The surface this nanobody covers on bacterial inosine-5'-monophosphate dehydrogenase is built mainly from three pieces: a short helix and loop at the start of the chain, a nearby helix end with its following loop, and a helix near the far end of the chain. It offers exposed backbone, charged side chains and some hydrophobic patches.

Target sequence: MKVKDFMTTNVAYVTPNTPVVEIAKIMKDKNVGSVPVLDGDKVVGIVTDRDIVLRDIAFGKNPNEVLAKDVMTVGVTTANPNMDIHDAARIMAEKQVRRLPVVENGRLVGMLAIGDIAVESKLADDAGEALSDISKPTHILYY

Starting nanobody: DVQLVESGGGLVQPGGSLRLSCAASESLANLGALAWYRQGPGEQRELVAVIVRSGSTKYADSVKGRFTISRDNAKNMVYLLMSNLRPEDTAVYYCNRGSRPPWGQGTQVTVSS

Modelled complex:
Amino acid sequence: MKVKDFMTTNVAYVTPNTPVVEIAKIMKDKNVGSVPVLDGDKVVGIVTDRDIVLRDIAFGKNPNEVLAKDVMTVGVTTANPNMDIHDAARIMAEKQVRRLPVVENGRLVGMLAIGDIAVESKLADDAGEALSDISKPTHILYY
Amino acid sequence: DVQLVESGGGLVQPGGSLRLSCAASESLANLGALAWYRQGPGEQRELVAVIVRSGSTKYADSVKGRFTISRDNAKNMVYLLMSNLRPEDTAVYYCNRGSRPPWGQGTQVTVSS
């Protein structure tokens, strides 16, 4: 099974100049903890709820004035839609991330969340250990 | 946010059949894996069946050959056709997009002994 079988399409995203307050609204409305940042078609970063807390709120900065580019995490690891799902799970485990942007031909085509692929490990003993470790709240996750 | 609402449960005799339905509030075409879970009395919630975007399916060993999961993206529906039901299939059945909270209220299936 491939990443495209498990990914969510029609992914909400923002631009580098999007104010944090609008990013927070997307997180609330879509019930997500992270939002990819696109410059044109290219993924240039990701904003997490942790980024907002640590880089805006904790400094008392105005979320109407702080922008995605000011708080985002850069150097985002991505998957492709034709990648084997177990390889994507290993990437998420190795990078300690709960969400993985899916990119094809330089464009965001989906988002893979650990909850989306956890279903595979519950039906397959071989992959369950790696996915189970990511699902446990005992580790610090980067995004 | 996608809401998934389960229905179609009921009381059925051993060996009987039942079809569960799961209605989605948004387009299923944008979702990848869709799954049915169940939770019996005093048990943990367990995965029963999964169907992915391509239509490929997987089943728990305990239901393989008896249950069939399907999705109808045009109607925004996921189904679980349960055949040859046994008393151990008695549970609350939940539909989910992978394994993501929040969980719905579920639908009760009771197989009388």

All structures and binding outcomes here are computational estimates, and none has been measured. Residues are numbered sequentially along each chain, not by an antibody scheme.

At the outset, the binder's CDR1 lies along target residues Phe6 to Thr9, CDR2 spans the target's first helix and the region around its Leu123, and CDR3 reaches target Gly115 and Asp116. Each variant is made from the parent, the best design so far, and compared with it.

G32Y with A33L, in CDR1, is evaluated for its effect on binding, and the prediction is strongly unfavorable. In the parent, binder Gly32 makes a backbone hydrogen bond with target Met7, and Ala33 rests against target Phe6. The variant cannot be placed reliably on the target. Crowding by the larger side chains is plausible, though neither can be singled out.

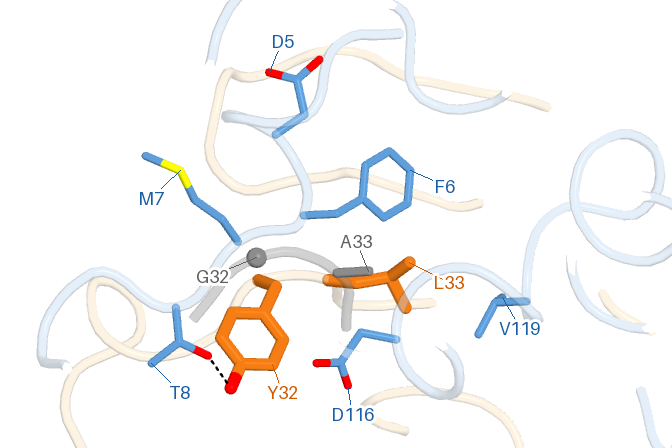
G32Y and A33L near target Phe6, Met7 and Asp116, with old side chains in gray, new ones in orange and target residues in blue. Here and below, any dashes link polar atoms that lie close in one sampled model; the description keeps to bonds found in a majority of the models.

After R53Q, in CDR2, the binder is predicted to hold the target far more loosely than the parent does. Binder Arg53 hydrogen-bonds to the backbone of target Lys4 and Met7, and both packs and pairs backbones with target Asp5. The variant has no dependable pose, perhaps because the shorter, neutral glutamine cannot replace arginine's array of hydrogen-bond donors.

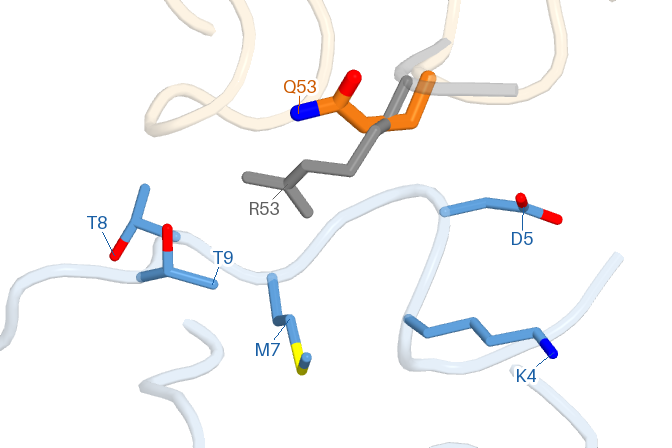
R53Q beside target Lys4, Asp5 and Met7.

The N30D and S99E variant is a keeper, predicted to bind better. In CDR1, Asp30 retains the asparagine's hydrogen bonds with target Thr9 and adds packing and further hydrogen bonding there. In CDR3, Glu99 turns serine's hydrogen bond with target Lys122 into a salt bridge, keeps the backbone bond with target Gly115 and touches target Ala118. Carboxylates suit both a threonine hydroxyl and a lysine, so either substitution may be responsible. Both enter the parent.

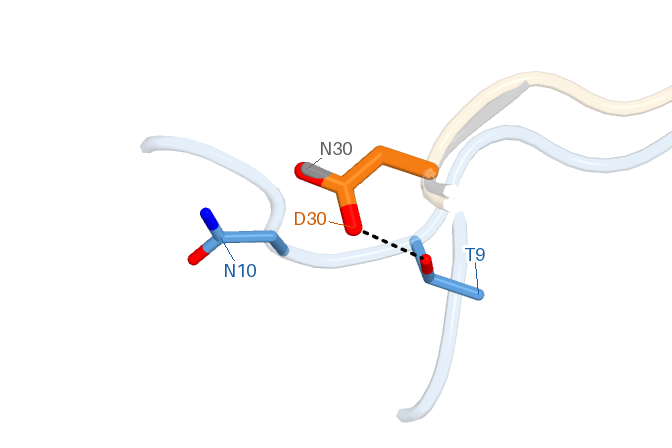
N30D beside target Thr9 and Asn10.

R53Q, made on this new parent, is computed to be very unfavorable for binding. The arginine's bonds to the backbone of target Lys4 and Met7 are given up, and again no convincing complex forms. The gains elsewhere apparently cannot compensate.

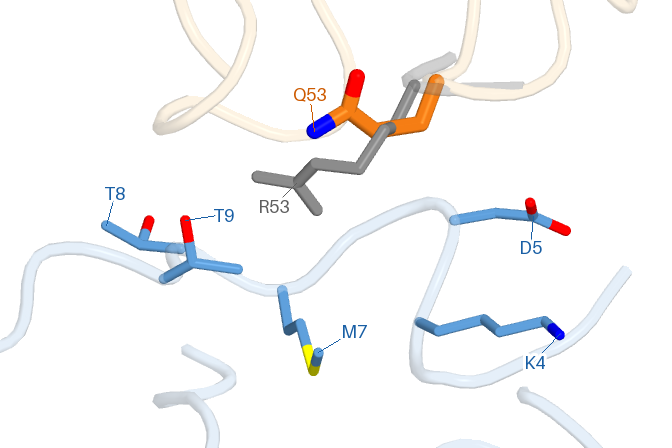
R53Q with target Lys4, Asp5, Met7 and Thr9.

Owing to A35N, the modelled complex weakens. Binder Ala35 only grazes target Val119, whereas Asn35 packs against it. Binder Lys58 and Glu99 gain packing on target Glu120 and Lys122 respectively, while Leu47 loses its contact with that lysine. A likely cost is that a polar amide sheds water to sit against a valine side chain, which offers no hydrogen bond in return. Ala35 stays.

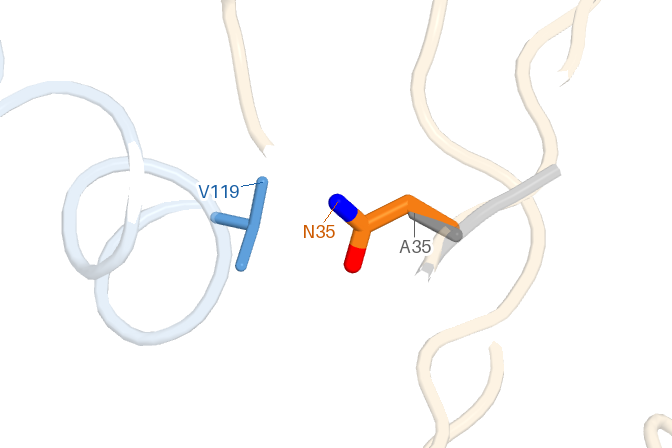
A35N next to target Val119.

Think of R53Y as a large downgrade to predicted binding. No trustworthy pose emerges. Tyrosine is big, but its rigid ring and single hydroxyl seem unable to bridge the backbone of target Lys4 and Met7 as arginine does. Together with the glutamine result, this suggests that neither bulk nor polarity alone is enough.

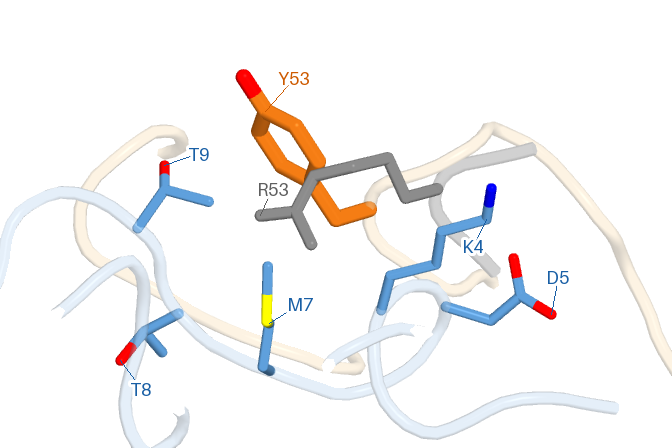
R53Y beside target Lys4, Asp5 and Met7.

Y59I with G98T is assessed, and the computed call is neutral. Binder position 59 skims target Leu123 with either side chain. In CDR3, Thr98 hydrogen-bonds to target Asp116 and packs against target Val119, where glycine made little contact, and binder Arg100 and Pro101 gain hydrogen bonds to target Lys30 and Asn31. However, Glu99 loses its backbone bond with target Gly115, and Arg100 its salt bridge with Asp116. Gains and losses appear to cancel, and the parent is retained.

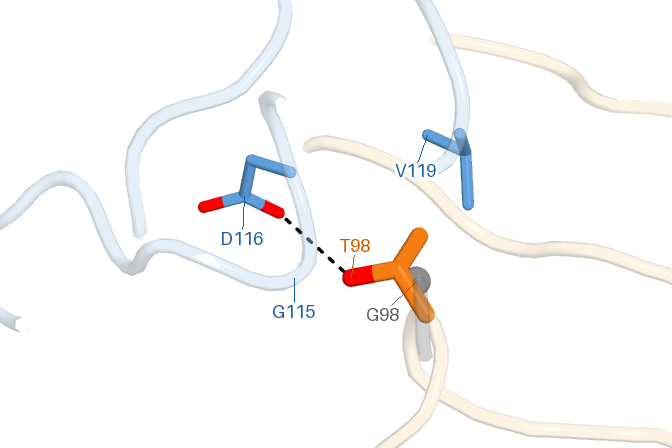
G98T among target Gly115, Asp116 and Val119.

After D30W and S56L, the binder is expected to grip more loosely than the parent. Trp30 keeps the backbone pairing with target Thr9 and leans on target Asn10, but gives up aspartate's other bonds to Thr9. Binder Gly32 also loses its bond with target Met7. In CDR2, Leu56 packs against target Met1, which serine hardly reached, yet the added packing does not seem to repay the lost polar contacts.

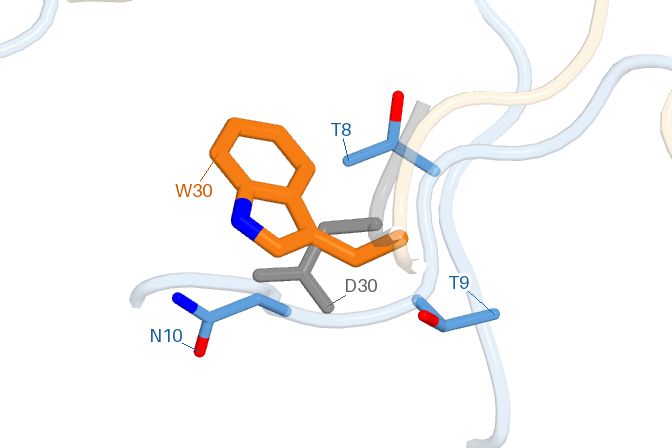
D30W beside target Thr8, Thr9 and Asn10.

The V52I and R97K variant is one to keep, with better predicted binding. Binder Ile52 contacts the same target residues as valine, Met1, Asp5 and Phe6, and its extra carbon may fill that largely hydrophobic site more fully. Lys97 drops arginine's hydrogen bond to target Thr8 and only brushes target Asp116. Binder Ala33 also leaves Phe6, and Ser54 loses its hydrogen bond to Asp5. The contacts alone do not explain the gain or assign it to one substitution. Both are carried forward.

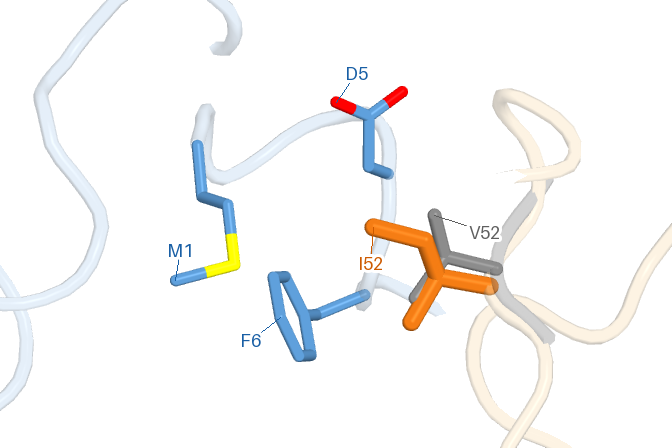
V52I against target Met1, Asp5 and Phe6.

R53Q, now with Ile52 as its neighbor, is strongly unfavorable for predicted binding. Without the arginine that links the backbone of target Lys4 and Met7, the binder again finds no settled position. The same result in three parents suggests a requirement of the site itself.

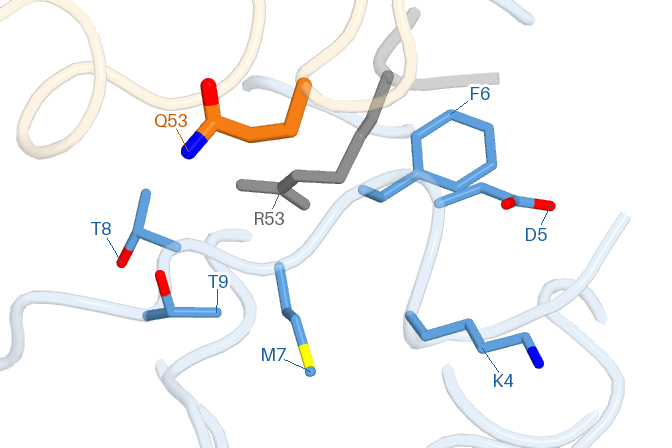
R53Q with target residues Lys4 through Thr9.

With D30V and L31F, the computed complex weakens. Binder Val30 preserves the backbone pairing with target Thr9, but its side chain cannot make aspartate's hydrogen bonds to Thr9 and, in this parent, target Asn10. Phe31 packs against target Thr8, which leucine scarcely met. Elsewhere, binder Asp1 gains contacts with target Asp29 and Asn31, while Arg100 comes off target Gly115. The lost hydrogen bonds probably outweigh the additions, and neither substitution is kept.

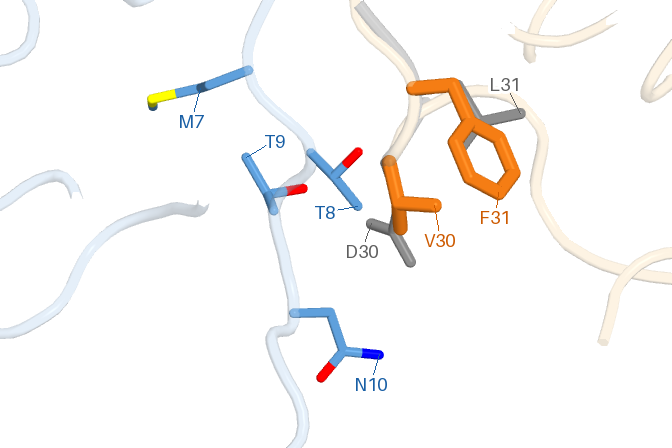
D30V and L31F along target Met7, Thr8, Thr9 and Asn10.

Think of P102T, in CDR3, as an upgrade to predicted binding. Proline and threonine both make only glancing contact with target Asn31, so the effect looks indirect. Binder Asp1 gains a backbone bond with target Asp29, plus a hydrogen bond and packing with Asn31. Meanwhile, binder Gly32 loses its bond with target Met7, and binder Glu99 trades target Gly115 and Lys122 for a salt bridge with the target's Arg99. Removing the proline ring may let the loop settle differently. This variant becomes the parent.

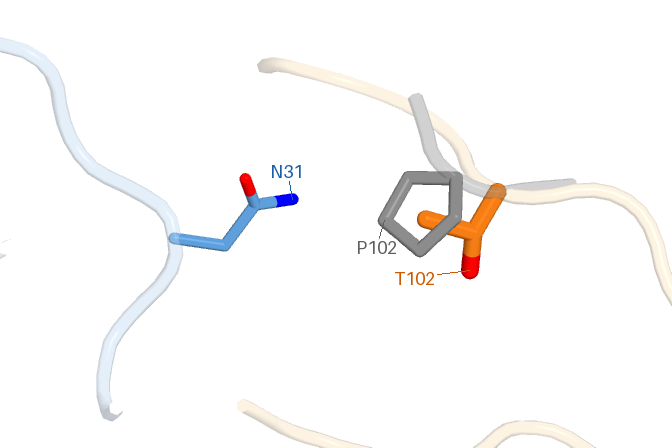
P102T near target Asn31.

L31I with G98D is evaluated, and the predicted effect is strongly unfavorable. Binder position 31 remains on the fringe near target Met7. Binder Gly98 had a backbone hydrogen bond to target Asp116, whereas Asp98 presses against target Gly115 and Val119 and brings its negative charge close to Asp116. Binder Asp1 loses its hydrogen bond to target Asn31, and Ala33 and Ser54 lose their packing on target Asp116 and Asp5. Repulsion is a reasonable suspect, since uncharged threonine was tolerated at 98 in an earlier pair.

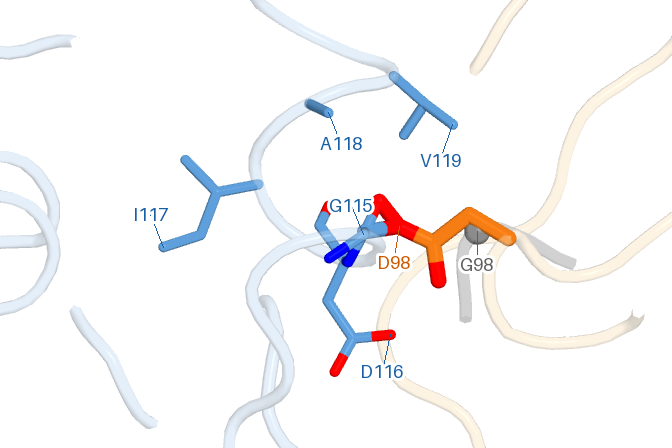
G98D beside target residues Gly115 through Val119.

After D30K and G32L, the modelled binder holds on far more loosely than the parent. No reliable pose is found, so any explanation rests on the parent's contacts. Lysine removes the carboxylate that bonds to target Thr9, and leucine adds bulk where glycine lies just off target Asp5, Phe6 and Met7. Either could dislodge CDR1.

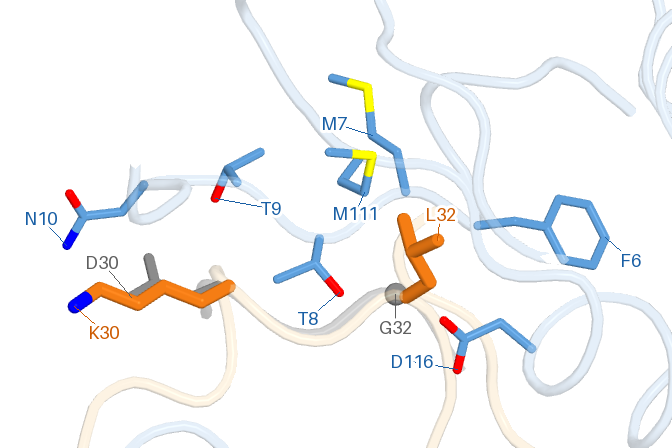
D30K and G32L laid onto the parent's pose, near target Phe6, Met7, Thr9 and Asn10.

The D30I and E99D variant is one to drop, predicted to bind far worse. Binder Ile30 keeps only the backbone pairing with target Thr9. The shorter Asp99 exchanges glutamate's contacts with target Arg99, Ala113 and Asp116 for contacts with target Gly115 and a salt bridge with target Lys122. Binder Asp1 loses its hold on target Asn31, and Ala33 its packing on Asp116. The loss at position 30 echoes earlier variants, but the shift in CDR3 may also contribute.

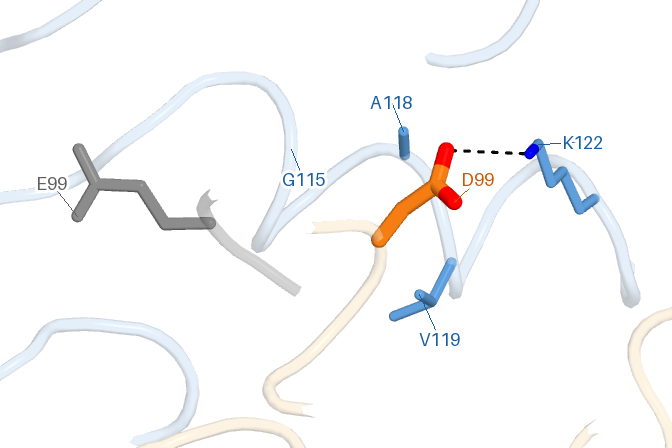
E99D with the parent laid onto the variant's pose, near target Gly115, Ala118, Val119 and Lys122.

The best design overall carries N30D, V52I, R97K, S99E and P102T. Its interface is modelled with confidence, and it is predicted to bind far better than the starting nanobody.

Final sequence: DVQLVESGGGLVQPGGSLRLSCAASESLADLGALAWYRQGPGEQRELVAVIIRSGSTKYADSVKGRFTISRDNAKNMVYLLMSNLRPEDTAVYYCNKGERPTWGQGTQVTVSS

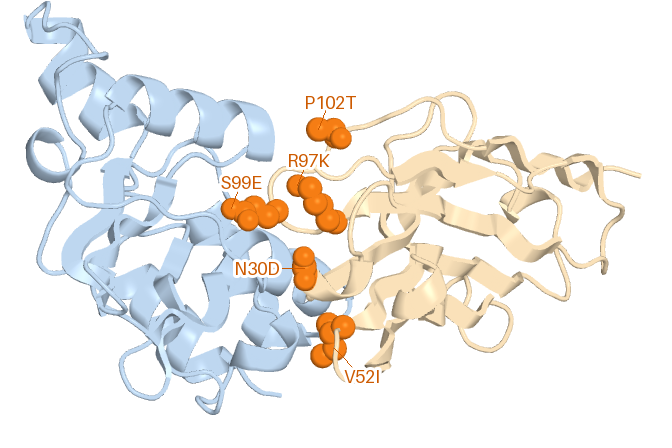
The final complex, with the target in pale blue, the binder in pale orange and the side chains that differ from the start as orange spheres.

The predictions favor a binder that grips the target's opening helix and loop through hydrogen bonds. The clearest preference is for arginine at binder position 53, reaching the backbone of target Lys4 and Met7. Aspartate suits position 30, against target Thr9: every variant that replaces it fares worse, although each also carries a second substitution. Aliphatic side chains supply the packing, with binder Ile52 on target Met1 and Phe6, and Leu47 and Val50 on target Val119 and Leu123. Around them, binder Lys58, Glu99 and Arg100 pair with target Glu120, Arg99 and Asp49, though positions 47, 50, 58 and 100 are never varied. Threonine is favored over proline at 102, in a model where binder Asp1 engages target Asp29 and Asn31.

The predictions argue against an asparagine at binder position 35, facing target Val119. On the less direct evidence of paired substitutions, they also discourage bulk at 32 and 33, a negative charge at 98 beside target Asp116, and trading the hydrogen bonds of position 30 for a hydrophobic side chain.